Editing a minibinder against a DUF4349 domain-containing protein

The target, a DUF4349 domain-containing protein from an unclassified Amycolatopsis: MVTVAAGCGASPEAETVHAGREIRGQIELLRLVVTADRDSVPPVPSLSVTVRDAADELGSAGKDVGALTDDRARAALASITDRAVGLAHQLDDGLGDGTDAGLDRIDAQLRGIVGELARWGVTS

The starting binder, 64 residues long: MDESPLDNLSDDELRDMAARREAKAERLEKAGGPREEVETFRERADLFISFILDVPRRRAAARQ

The predicted pose of the binder on its target:
């Protein structure tokens, strides 16, 4: 087995950006679900599968976050991941029954998290 | 104009997200899982791929 232990270019900042991009991908998917739920486009079971799957992927990203060597980045991204999972659960619980105001609040918090990730170099 | 949250994702990110959903669909199908859930995973994978194939991505999302 060839071990890729050289670590060239694998700076603490690069590790943070990698983990953050995994989180950001699921955040943007959750934001798409907010839009879809508001518009009542896909049936609720389809949206629920999508949301639960995004939450599962956030859990996996949390493992990458736990491996970060930068203590401040690890703490910040862990907090972000936990909040994103919580928002995913809130979204799932309210699918089909939510109000525009409730969906707006979830979306605003998701957008805020994307902004926090940008502070850590996680940009488009 | 920002038309979709997925417009913010790179092609590599979209490809990875699609591959993960294709793998989930395949595992669920082989396990005899609900066809509707299998189809949902495949539709999401196709959605992610569609954002890669149309440059600019907004054109792909707007055309239907």
């Amino acid at each position: 087995m060839v071990t890729v232990a050289a670590g060239c270019g694998a700076s603490p900042e690069a590790e943070t950006v990698h983990a953050g991009r995994e989180i950001r991908g699921q955040i943007e998917l959750l934001r798409l679900v907010v839009t879809a739920d508001r518009d009542s486009v896909p049936p609720v079971p389809s949206l629920s599968v999508t949301v639960r799957d995004a939450a599962d992927e956030l859990g996996s990203a949390g493992k990458d976050v736990g491996a970060l060597t930068d203590d401040r980045a690890r703490a910040a991204l862990a907090s972000i991941t936990d909040r994103a999972v919580g928002l995913a659960h809130q979204l799932d619980d309210g699918l089909g029954d939510g109000t525009d105001a409730g969906l707006d609040r979830i979306d605003a918090q998701l957008r805020g998290i994307v902004g926090e990730l940008a502070r850590w170099g996680v940009t488009s | 104009m920002d038309e979709s949250p997925l417009d913010n994702l790179s092609d590599d990110e979209l490809r990875d997200m699609a591959a993960r959903r294709e793998a989930k669909a395949e595992r669920l199908e082989k396990a005899g899982g609900p066809r509707e859930e299998v189809e949902t995973f495949r539709e999401r994978a196709d959605l992610f791929i569609s954002f890669i194939l149309d440059v600019p991505r907004r054109r792909a999302a707007a055309r239907q």

The site has two neighbouring parts. The binder's first helix and the start of its second lie along target residues R21 to L32, while its second and third helices meet target residues S46 to E57. All structures and binding outcomes here are computed predictions, not measurements.

1. What does P5M/E13V do to the starting design? Result: The modelled interaction gets much weaker. Binder P5 originally rests against target E28, R31 and L32, while binder E13 touches target R21 and forms a salt bridge with target R24. Valine cannot keep that bridge, but the candidate has no reliable placement, and neither edit can be singled out.

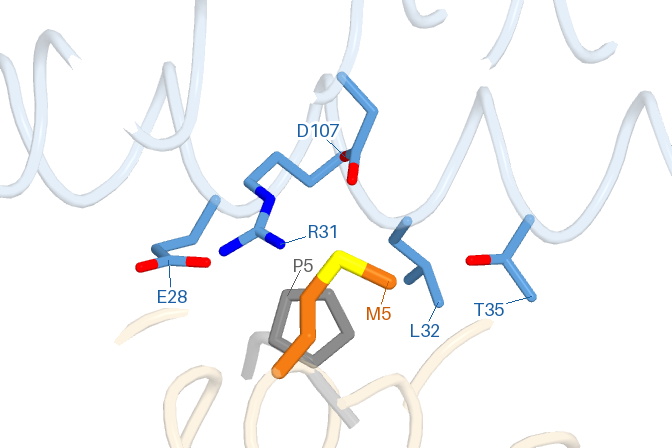
P5M, with the old side chain in gray, the new one in orange, and target residues including E28, R31 and L32 in blue. The close-ups each come from a single predicted structure, whose polar contacts are dashed; the text goes by what most predictions agree on, which may be fewer bonds.

2. How does P5Y/R20K fare? Result: It is predicted to bind far worse, with no dependable binding position. Lysine keeps the charge that pairs binder R20 with target E57, so suspicion leans toward the swap of compact proline for bulky tyrosine.

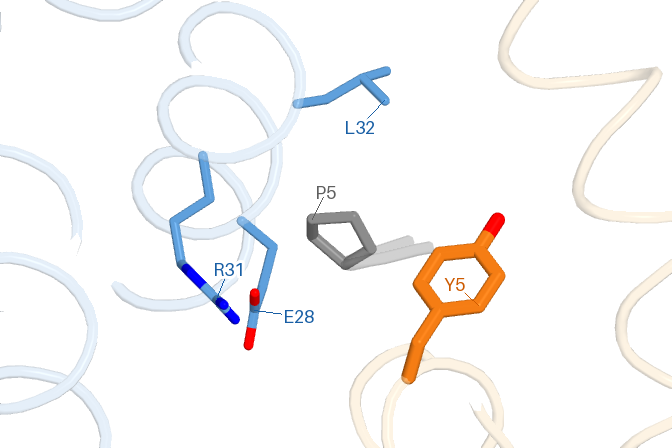
P5Y overlaid on the earlier pose, beside target E28, R31 and L32.

3. What about P5H/R21H? Result: Predicted binding is much worse, and the arrangement of the complex is uncertain. Besides the proline, the edits remove binder R21, which hydrogen-bonds to target Q26 and pairs with target D53. Histidine, shorter and mostly uncharged, is probably a poor substitute.

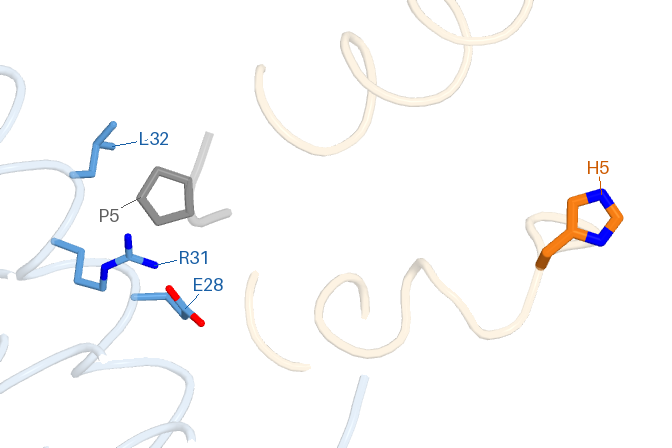
P5H overlaid on the earlier pose, beside target E28, R31 and L32.

4. What follows from E13W/R20Y? Result: The modelled interaction weakens sharply. Aromatic rings replace the binder's charged partners for target R24 and E57. Losing two salt bridges is a plausible cause, though no trustworthy structure shows where the rings go.

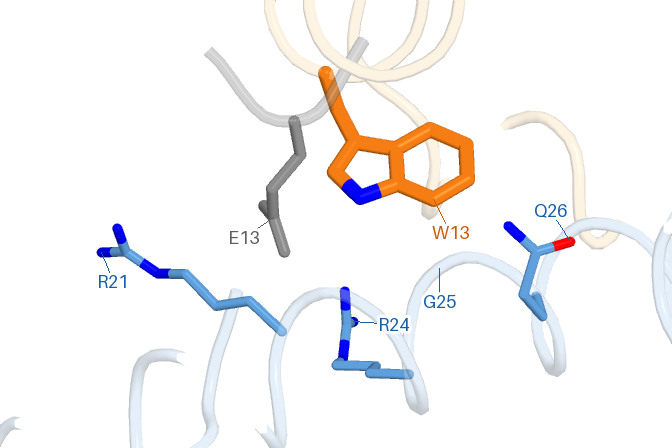
E13W with target R21, R24, G25 and Q26.

5. How does P5Q/R21L compare? Result: This candidate is predicted to bind far worse and cannot be placed reliably. Glutamine lacks proline's rigid ring, and leucine cannot reproduce the polar links from binder R21 to target Q26 and D53. Either loss could matter.

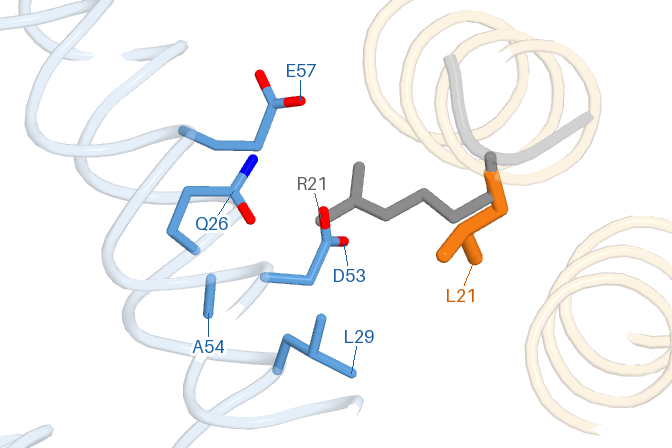
R21L overlaid on the earlier pose, near target Q26, L29, D53 and E57.

6. What happens with E13Y/K24R? Result: The modelled interaction becomes much weaker, leaving the new contacts unknown. Binder K24 originally pairs with target D53, D56 and E57. Arginine keeps that charge in a different shape, while tyrosine gives up the charge facing target R24.

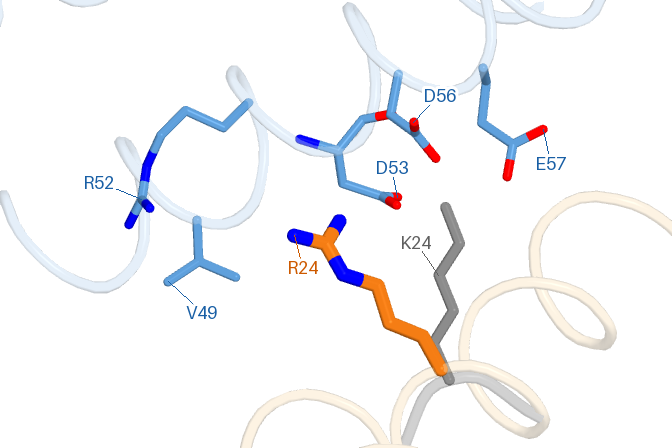
K24R overlaid on the earlier pose, near target D53, D56 and E57.

7. And R20H/K24Y? Result: Predicted binding falls steeply, and no clear binding position emerges. Both edits remove positive charges from the binder's second helix, which probably leaves it poorly matched to the acidic patch at target D53, D56 and E57.

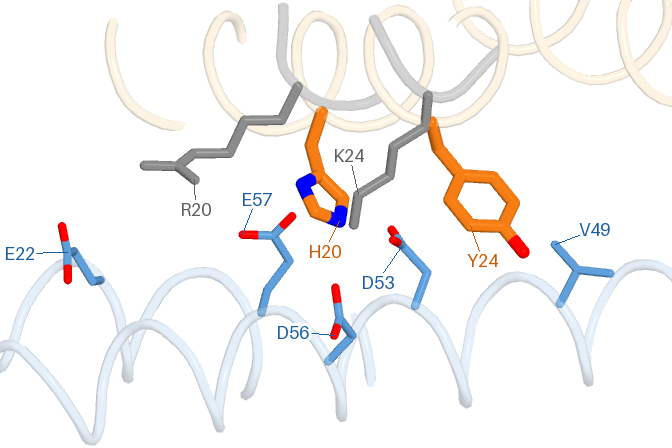
R20H/K24Y overlaid on the earlier pose, near target E22, D53, D56 and E57.

8. What is the effect of V38I/L53K? Result: It is predicted to bind better and becomes the best design so far, so both edits carry forward. Binder position 38 lies in the third helix and position 53 in a loop. Neither touches the target consistently before or after, so the contacts do not explain the gain.

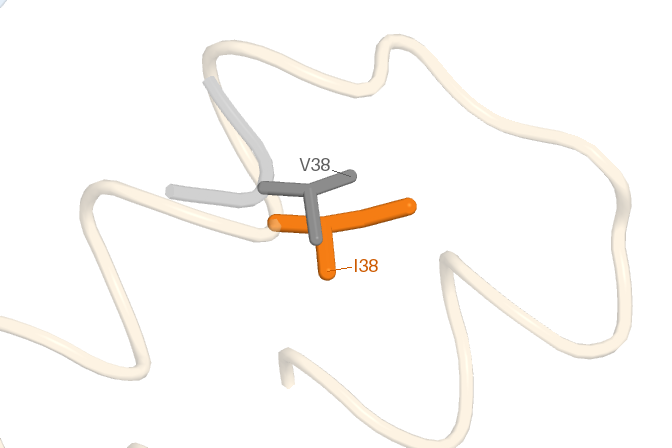
V38I, with no target residue close enough to be drawn.

9. What does R20K/F48Q do on this new background? Result: The modelled interaction gets much weaker. Binder F48 had rested on target L29; glutamine instead meets target T50 and hydrogen-bonds to D53. Binder K20 only grazes target E22, where arginine paired with E22 and E57. The whole binder shifts, and its K24 loses the bridge to target D53, suggesting that a hydrophobic anchor may have been removed.

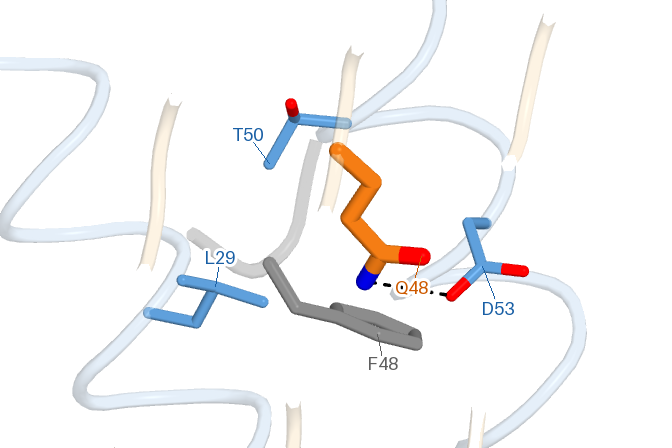
F48Q with target L29, T50 and D53, the old binder overlaid on the new pose.

10. How does P5R/F48D turn out? Result: It is predicted to bind far worse, without a reliable placement. Both edits put charges where nonpolar binder residues had met target leucines, P5 at L32 and F48 at L29. Burying charge on such surfaces is likely to be costly.

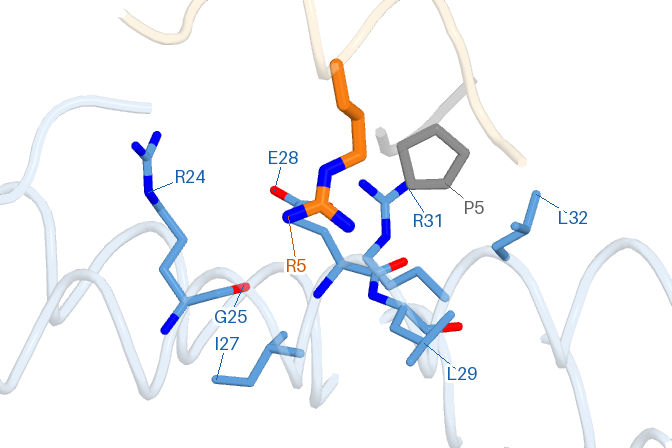
P5R overlaid on the earlier pose, near target E28, L29, R31 and L32.

11. What comes of E3L/R44M? Result: The modelled interaction gets stronger, and both edits join the best design so far. Binder L3 settles against target L32, whereas glutamate made no lasting contact. Binder M44 keeps arginine's packing against target T50 but gives up its hydrogen bonds to S46 and T50. Binder M1 now reaches target A36 and P43, and binder D2 reaches target T35, although binder L6 leaves target E28. Wider nonpolar packing may explain the gain, but the two edits cannot be separated.

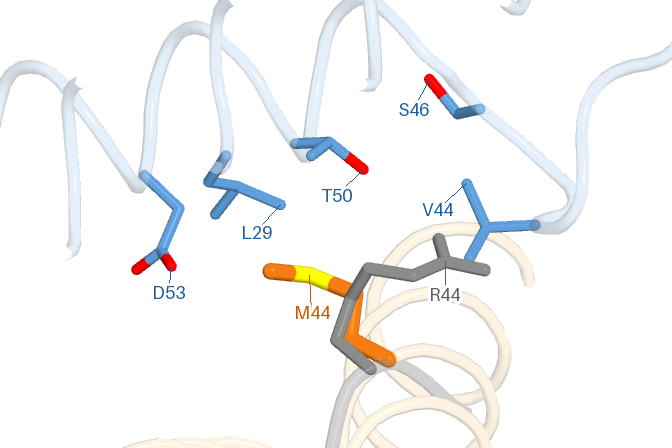
R44M with target L29, V44, S46, T50 and D53.

12. Where does E36T/E43K lead? Result: Predicted binding is about the same, and the edits are not kept. Binder T36 only brushes target P45 and S46, where glutamate lay against S46. Binder position 43 meets target V44 and P45 with either charge, suggesting that this contact relies on the side chain's carbon stem.

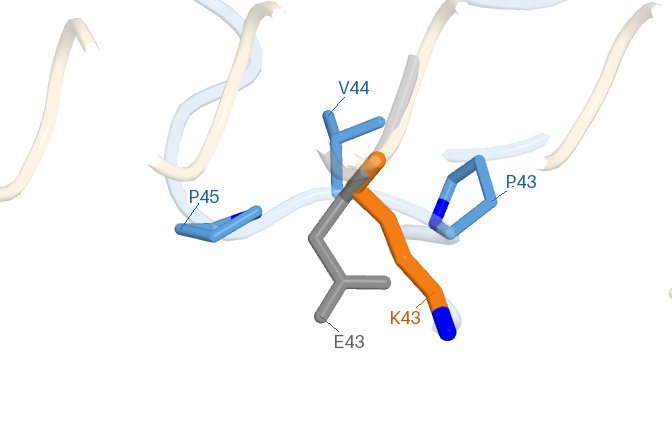
E43K with target P43, V44 and P45.

13. What about D2N/D7L? Result: The modelled interaction is essentially unchanged, so the best design so far stands. Binder position 2 loses target T35 and binder M1 loses target A36, so those contacts appear dispensable. Binder position 7 has no lasting target contact in either form.

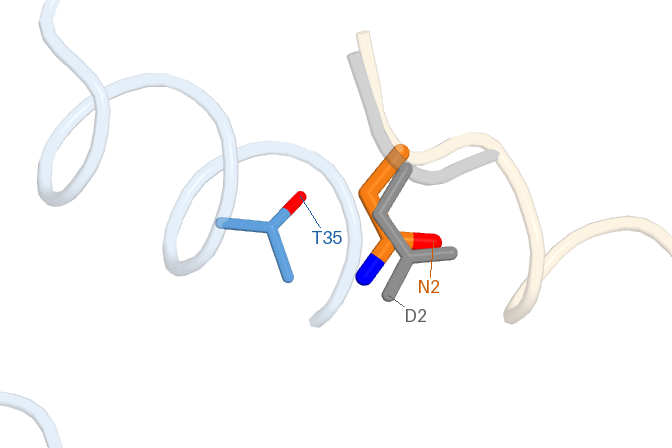
D2N with target T35.

14. How does R21V/E43I fare? Result: It is predicted to bind much worse. Binder V21 only skims target L29, where arginine engaged Q26, D53 and E57. The binder shifts, its position 43 moves from target V44 and P45 to P42, and its first two residues lose contacts. Losing arginine's polar links is a likely contributor, consistent with candidates 3 and 5.

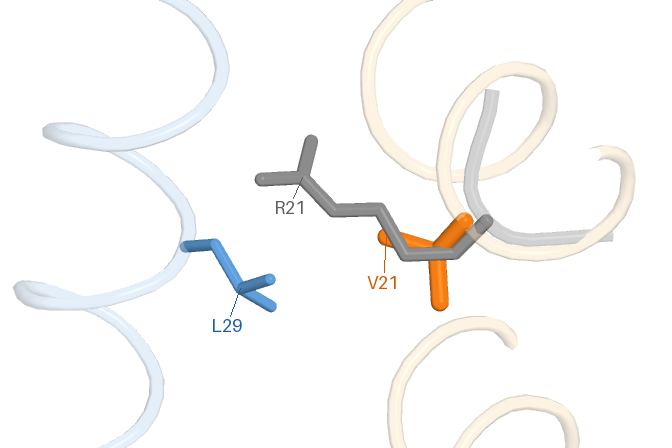
R21V with target L29, the old binder overlaid on the new pose.

15. What happens with R20K/E36D? Result: Predicted binding holds about level, and neither edit is adopted. Binder K20 keeps the salt bridge to target E57. The shorter D36 loses target S46, which binder T40 picks up. This tolerance of lysine suggests that the partner edits drive the losses in candidates 2 and 9.

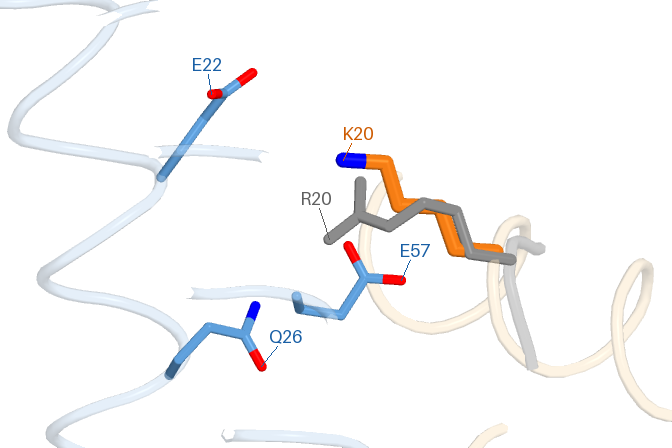
R20K with target E22, Q26 and E57.

16. What does D2Q/L6V do? Result: The modelled interaction weakens greatly. Binder V6 hardly reaches target L32, against which leucine had rested, and binder L3 loses it too. Binder Q2 lacks the contact with target T35, and binder M1 leaves target A36 and P43. Since candidate 13 tolerates losing T35, the shortened side chain at position 6 is the likelier cause.

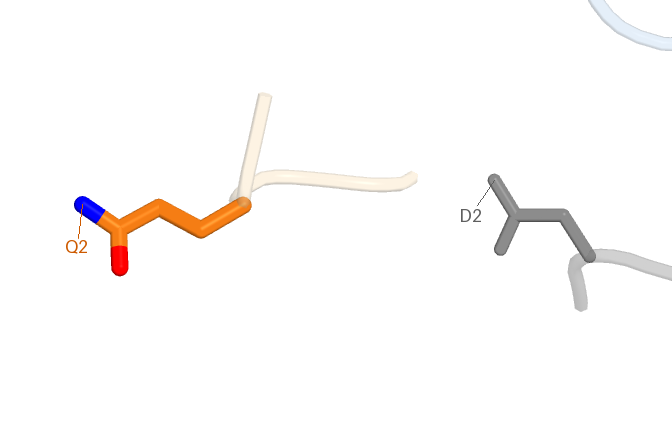
D2Q, the old binder overlaid on the new pose, with no target residue close enough to be drawn.

17. How does L3M/L9R compare? Result: It is predicted to bind far worse. Binder M3 loses leucine's contact with target L32. Binder R9 still lies against target G25 and E28, adding a salt bridge to E28 and a hydrogen bond to the backbone of target R21. However, it brings positive charge close to target R24, whose backbone loses its hydrogen bond with binder N8. Repulsion and lost packing may outweigh the new bonds.

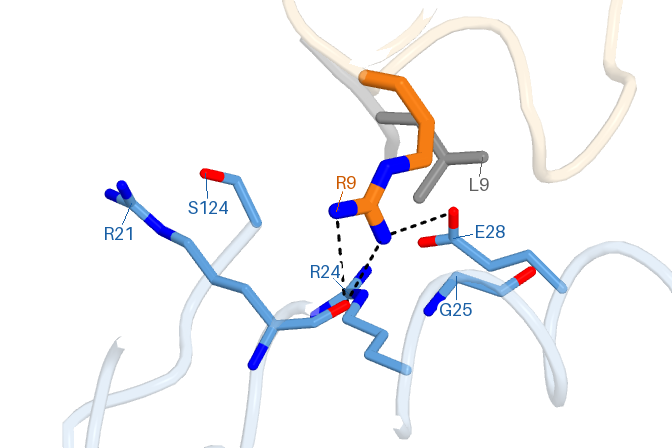
L9R with target R21, R24, G25, E28 and S124.

18. What follows from L6F/F48K? Result: The modelled interaction gets much weaker, and the binder's position is uncertain. A bulky ring replaces the leucine beside target L32, and a charge replaces the ring beside target L29. Either could disrupt nonpolar packing.

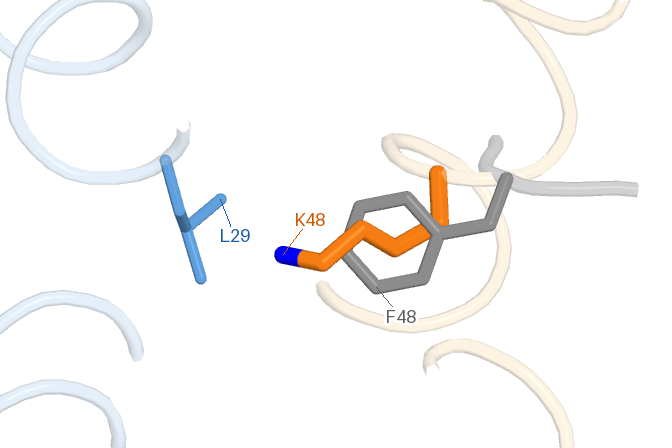
F48K overlaid on the earlier pose, beside target L29.

The best design overall is candidate 11, which carries E3L/V38I/R44M/L53K. It is predicted to bind far better than the starting design, and its interface is modelled with confidence.

Its sequence: MDLSPLDNLSDDELRDMAARREAKAERLEKAGGPREEIETFREMADLFISFIKDVPRRRAAARQ

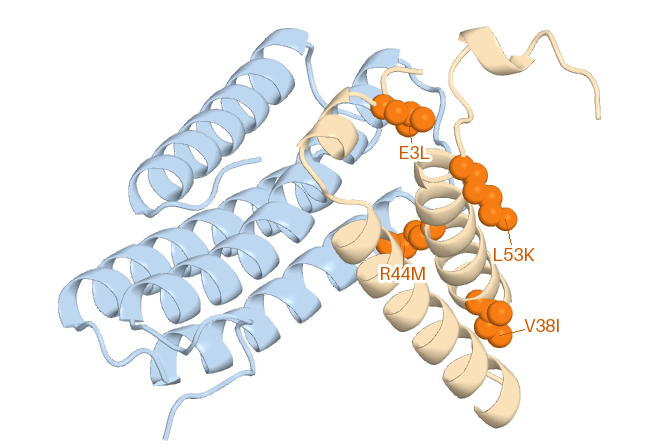
The final complex, with the target in pale blue, the binder in pale orange and the side chains that differ from the start as orange spheres.

What does this target want from a binder? Every candidate pairs two edits, so preferences at single positions are inferences. The predictions favor nonpolar cover for the target's leucines: binder L3, P5 and L6 around target L32, and binder F48 on target L29. Binder L9 against target G25 and E28, F41 against target V49, and M44 against target T50 extend that packing.

They also favor matched charges along the binder's second helix: E13 opposite target R24, and R21, K24 and either arginine or lysine at position 20 facing the acidic patch around target D53 and E57. Binder positions 2, 7, 36 and 43 each tolerate at least one substitution.

The predictions argue against replacing binder P5, resizing L6, putting polar or charged residues at position 48, stripping the second helix of its salt bridges, or placing a positive charge beside target R24.